# Fitting a minibinder to an archaeal adenylate kinase

A tryptophan, set on a helix among hydrophobic and acidic neighbors, is the landmark of this binding site. It belongs to the target, a putative adenylate kinase from Candidatus Hadarchaeia. All structures and binding effects described here are computed, not measured in a laboratory.

Target sequence: MKRMIISVTGTPGTGKTTFSRELAKRLGAHLLDLNRFVTSLGIYELDAEGTKVVNLRKMKSEFRKFVRKTRRNLVVDGLLSHFLPSTLITHVIVLRTHPRVLEKRLRKRGFKGKKLEDNLESEALDIVLWEAVNIHGEDKVYEIDTTRKSLKKSVSDFLMALKGKKDLRPGKISWLEEYFLKER

Starting binder sequence: NDDIKYYLDGIGRDEYVSRKKAKMLIELFGNKKDRDIPAKELKAFLRHFIDLLRAFGENDWADELEKWIEGANKEEAKEALKEVTDFFKELLYS

The 94-residue binder meets the target through an N-terminal loop and its first two helices. Each mutant is made from, and compared with, the best design so far, called the incumbent. Changes are always in the binder, and target residues are identified as such.

## 1. F45→W

F45, in helix 2, rests against target L181. What does the larger ring of F45→W do?

Result: The mutant ranks lower and is set aside. W45 still touches target L181, so the contacts do not explain the drop, though the extra bulk may fit less well.

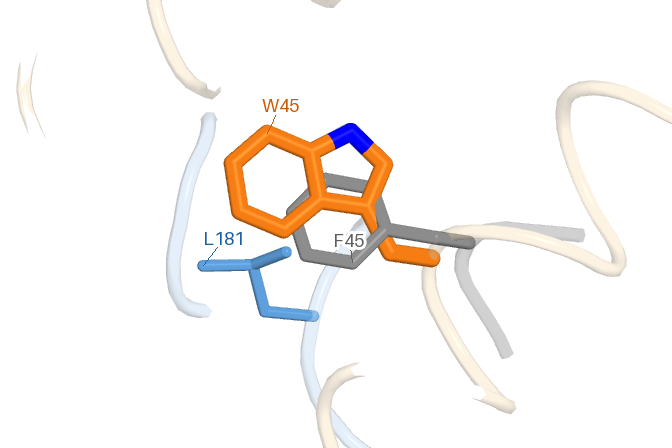
F45→W, with the old side chain in gray, the new one in orange and target L181 in blue. Throughout, dashed lines are the polar contacts of just the one model drawn; the description keeps to bonds found in a majority of the models.

## 2. Y6→E, I11→T and M24→F

In the loop, Y6 forms a backbone hydrogen bond with target V54 and lies against target L56, L80 and F83, while I11 meets target L79, N119 and S122. M24, in helix 1, touches target L125 and L176. How do Y6→E, I11→T and M24→F fare together?

Result: The calculation strongly disfavors them and finds no reliable binding pose, so the incumbent stays. Making two hydrophobic loop contacts polar is a plausible cause, but no change is isolated.

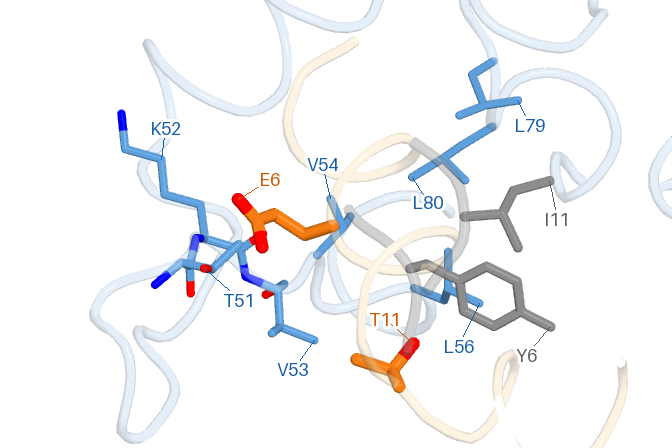
Y6→E and I11→T, laid onto the incumbent's pose, near target V54, L56, L79 and L80.

## 3. I4→R

Loop residue I4 has no steady contact with the target. What follows when I4→R puts a positive charge there?

Result: The change is predicted to strengthen binding greatly, and this mutant becomes the incumbent. R4 forms a salt bridge with target E131, although binder H48 loses its hydrogen bond to the backbone of target F180. The long, charged side chain probably gives the loop an extra tether.

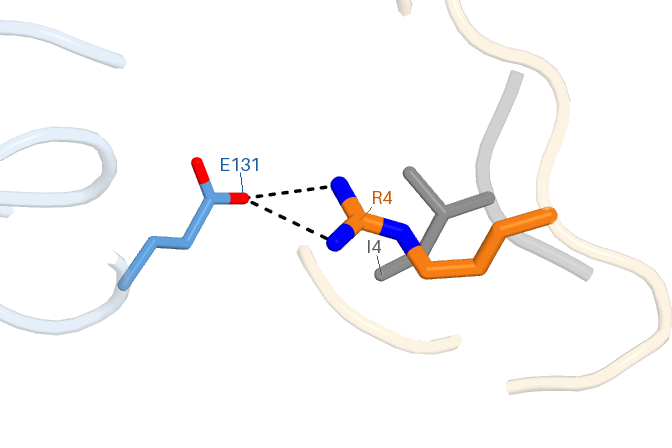
I4→R beside target E131.

## 4. Y6→M

Y6 pairs its backbone with target V54 and sets its ring against target L56, L80 and F83. How does Y6→M, hydrophobic but flexible, compare?

Result: The modelled interface deteriorates sharply, and Y6 stays. M6 holds no steady contact, the bridge from R4 to target E131 disappears, and binder L8 and I11 lose some packing. The ring seems to seat the whole loop.

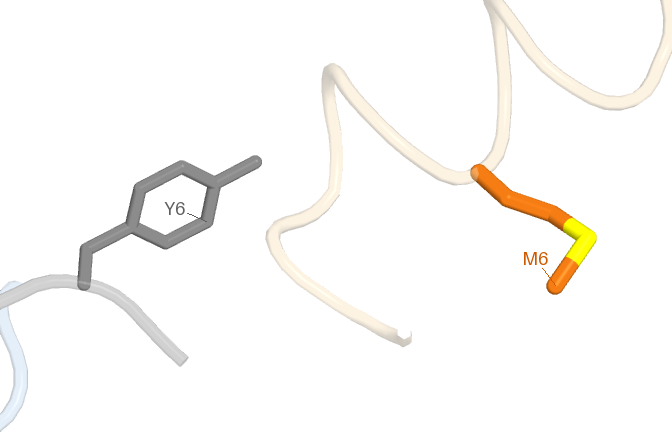
Y6→M, with the old binder laid onto the new pose.

## 5. K20→F

K20, in helix 1, leans on target I127. Does the aromatic ring of K20→F make a difference?

Result: The ranking is about the same, and the incumbent stays. F20 reaches target L125, I127 and W130, the landmark tryptophan. Binder V17 and K21 lose packing, however, which may cancel the benefit.

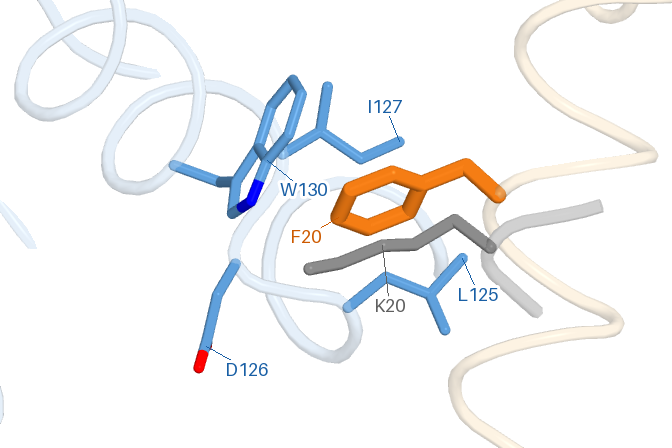
K20→F with target L125, D126, I127 and W130.

## 6. R13→Q

Loop residue R13 forms salt bridges with target D118 and E121 but sits near the positive target K114. What happens when R13→Q removes its charge?

Result: Predicted binding is essentially unchanged, and the mutant is not adopted. Q13 only grazes those residues, so lost attraction and relieved repulsion may roughly balance.

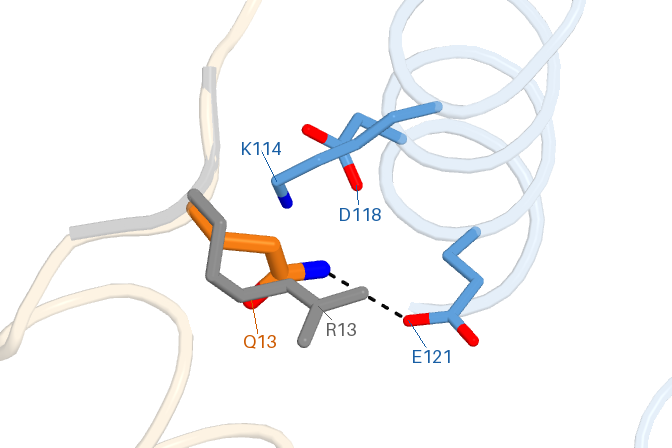
R13→Q with target K114, D118 and E121.

## 7. Y16→N, M24→Y and H48→I

Y16 skims target I127, E131 and N134, M24 contacts target L125 and L176, and H48 rests on target F180. What is the effect of Y16→N and M24→Y in helix 1, with H48→I in helix 2?

Result: The mutant ranks far lower, cannot be placed with confidence, and is dropped. Both mutants with an aromatic ring at position 24 lack a reliable pose, which could reflect crowding, but each carries other changes.

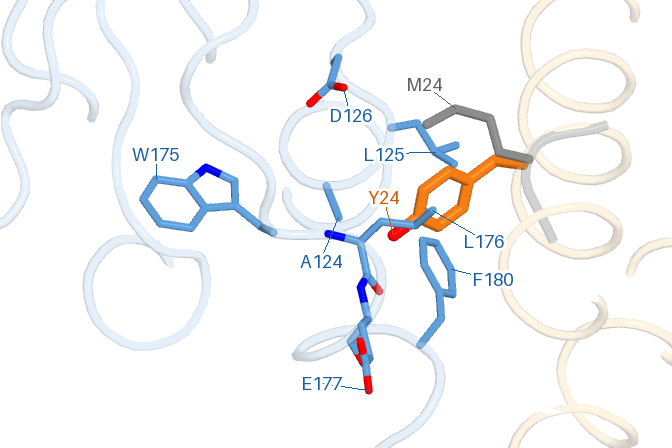
M24→Y, laid onto the incumbent's pose, near target L125, W175, L176 and F180.

## 8. R13→L, L25→F and D51→E

R13 bridges to target D118 and E121, L25 in helix 1 touches target F180, and D51 in helix 2 lies near the like-charged target E117. Where do R13→L, L25→F and D51→E leave the design?

Result: They are predicted to weaken binding greatly and are discarded. L13 lies against target D118 and E121, F25 touches target L176 and F180, and E51 has no steady partner. Covering acids with leucine or crowding position 25 could be responsible.

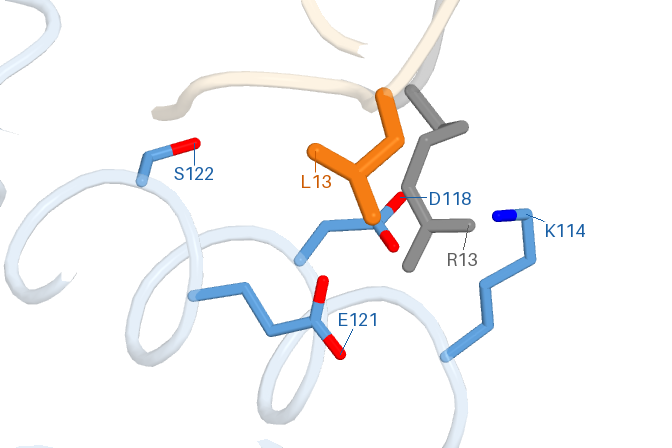
R13→L with target K114, D118, E121 and S122.

## 9. L25→I, L28→S and A44→Q

In helix 1, L25 meets target F180 and L28 meets target L176, E177 and L181. A44, in helix 2, touches target E183. How do L25→I, L28→S and A44→Q rank?

Result: The mutant ranks lower, so the incumbent stays. I25 keeps its contact, but S28 and Q44 hardly reach the target. Lost leucine packing is a likely contributor, though it is not tested alone.

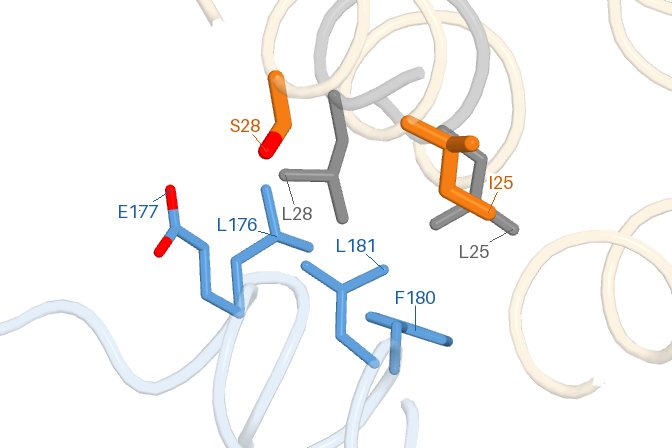
L28→S and L25→I with target L176, E177, F180 and L181.

## 10. D9→F, V17→A and K21→Y

Loop residue D9 pairs with target K115. In helix 1, V17 touches target I127, while K21 bridges to target E121 and lies along target L125 and F180. What comes of D9→F, V17→A and K21→Y?

Result: The combination is heavily disfavored by the calculation, yields no trustworthy pose, and is rejected. Tyrosine cannot supply lysine's mix of flexible stem and charged tip, which may matter, but the changes cannot be separated here.

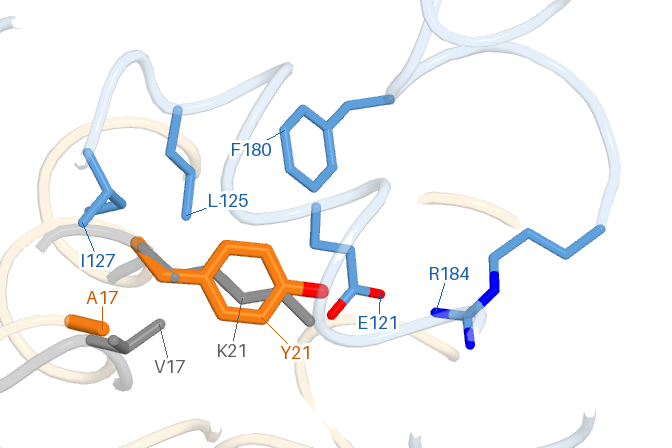
K21→Y and V17→A with target E121, L125, I127 and F180.

## 11. K32→E

K32, in helix 1, forms a salt bridge with target E177 and touches target L181. What does reversing its charge with K32→E do?

Result: The ranking hardly moves, and the incumbent remains. E32 still touches target L181, and binder R35 takes over the bridge to target E177, perhaps offsetting the new repulsion.

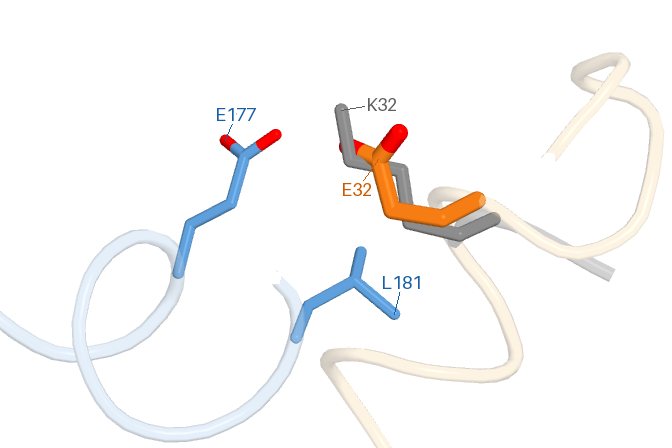
K32→E beside target E177 and L181.

## 12. F45→D

In the incumbent, F45 sits against target F180 and L181. How does the small acid of F45→D suit this spot?

Result: The modelled interface deteriorates badly, and F45 is retained. D45 gains a salt bridge with target R184, but the ring's packing is gone and binder K32 loses contacts too. With tryptophan also ranking lower, the position appears to prefer a nonpolar group of phenylalanine's size.

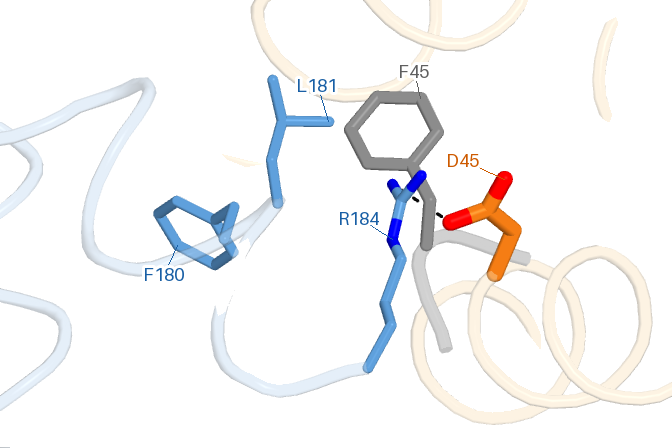
F45→D with target F180, L181 and R184.

## 13. I11→S

I11 contacts target L79 and S122, and its backbone hydrogen-bonds to target N119. What happens with the smaller, polar side chain of I11→S?

Result: The change is predicted to weaken binding markedly and is not kept. S11 touches target K115 instead, and binder L8 and D9 make new backbone hydrogen bonds. The loop apparently shifts without making up for isoleucine's packing.

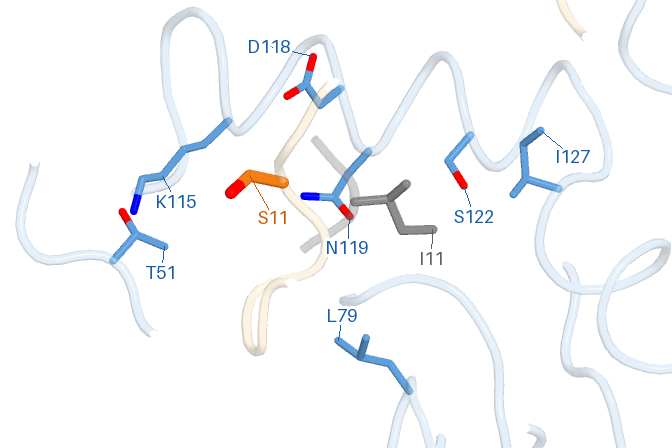
I11→S with target L79, K115, N119 and S122.

## 14. D9→A

D9 makes a salt bridge with target K115. Does trimming it with D9→A alter the ranking?

Result: The mutant is about level with the incumbent, which stays. A9 only brushes the target, while binder L8 gains packing and a backbone hydrogen bond with target K52. The bridge seems dispensable, or at least replaceable.

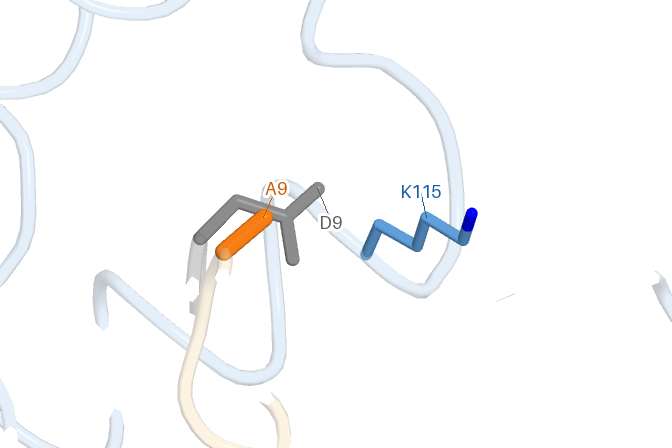
D9→A beside target K115.

## 15. Y16→H, L28→I and K40→G

Y16 touches the target only lightly, L28 lies against target L176, E177 and L181, and K40 in helix 2 has no steady partner. How do Y16→H, L28→I and K40→G perform?

Result: The mutant ranks much lower and is dropped. H16 meets target W130 and I28 retains target L176 and L181, so the contacts explain little. Glycine and the β-branched isoleucine may make their helices less stable.

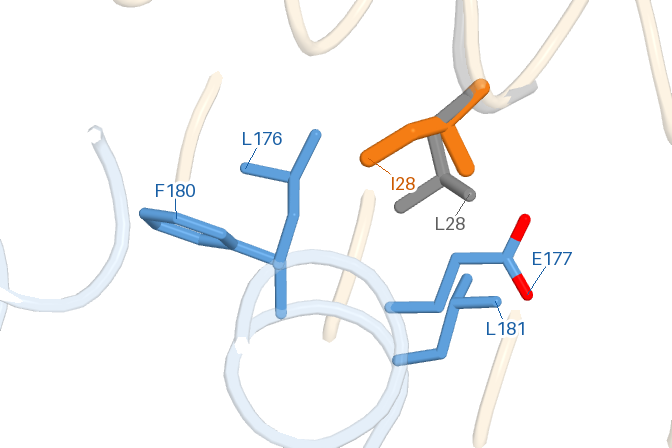
L28→I with target L176, E177, F180 and L181.

## 16. K32→H

K32 touches target E177 and L181, forming a salt bridge with the former. How does K32→H compare?

Result: The calculation shows no real preference, and the incumbent stays. H32 keeps both contacts and hydrogen-bonds to target E177, which binder R35 again bridges. Position 32 seems not to need a positive charge.

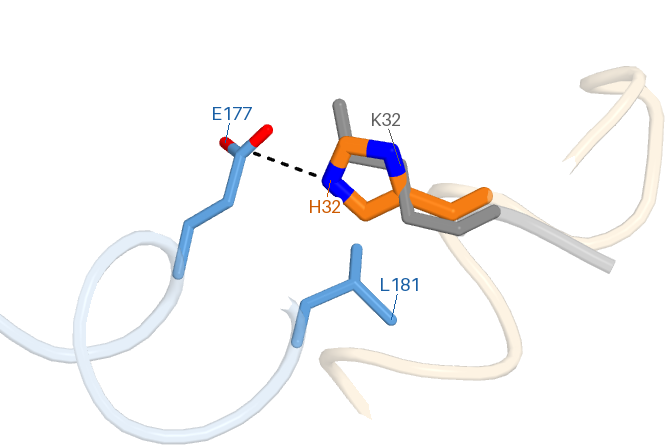
K32→H beside target E177 and L181.

## 17. R13→Q, K20→F and K32→I

R13 pairs with target D118 and E121, K20 touches target I127, and K32 meets target E177 and L181. What if R13→Q, K20→F and K32→I remove all three positive charges?

Result: The modelled interface improves, and this mutant becomes the incumbent. Q13 rests on target D118, F20 on target L125, I127 and W130, and I32 on target L181. Binder R35 bridges to target E177, while binder I11 and K21 give up some contacts. Better hydrophobic coverage may explain the gain. R13→Q and K20→F are each neutral alone and K32→I is not isolated, so the credit goes to the combination.

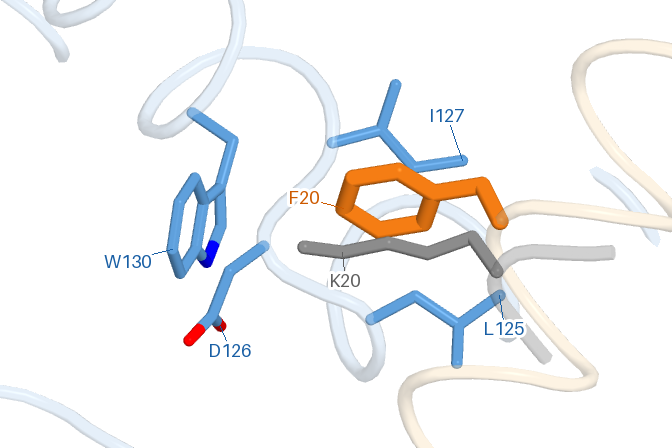
K20→F in this mutant, with target L125, D126, I127 and W130.

## 18. M24→R

M24 lies against target L125 and L176. What does the long, charged side chain of M24→R bring?

Result: Predicted binding stays about the same, and M24 is kept. R24 preserves both contacts, hydrogen-bonds to the backbone of target L125 and bridges to target D126. The cost of stripping water from the charge may offset these gains.

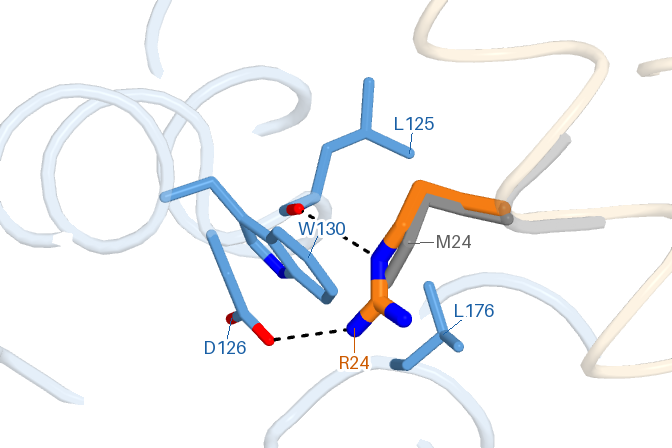
M24→R with target L125, D126, W130 and L176.

## The best design and what the target wants

Mutant 17 is the best overall and ranks far above the start. It carries I4→R, R13→Q, K20→F and K32→I.

Final binder sequence: NDDRKYYLDGIGQDEYVSRFKAKMLIELFGNIKDRDIPAKELKAFLRHFIDLLRAFGENDWADELEKWIEGANKEEAKEALKEVTDFFKELLYS

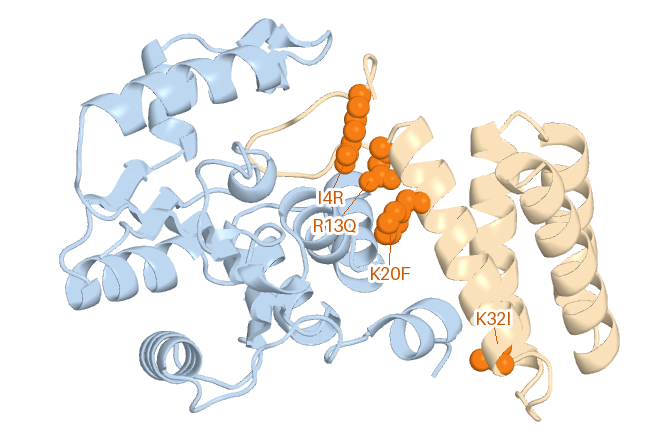
The final complex, with the target in pale blue, the binder in pale orange and side chains that differ from the start as orange spheres.

In the binder's loop, the predictions favor arginine at position 4 to reach target E131, tyrosine at 6 against target L56, L80 and F83, and a hydrophobic isoleucine at 11. In helix 2, they favor phenylalanine at 45 against target F180 and L181. Single changes support each of these preferences.

The evidence for helix 1 comes largely from combinations. The favored face has phenylalanine at 20 beside target W130, lysine at 21, leucines at 25 and 28, and isoleucine at 32, together with glutamine at loop position 13. Position 24 accepts a long, flexible chain, and the charges at 9, 13 and 32 appear optional.

The predictions argue against replacing the ring at 6, putting small polar residues at 11 or 45, and enlarging 45. Less certainly, they disfavor aromatics at 24 and glycine within a helix. They favor a new salt bridge when it leaves the hydrophobic anchors in place.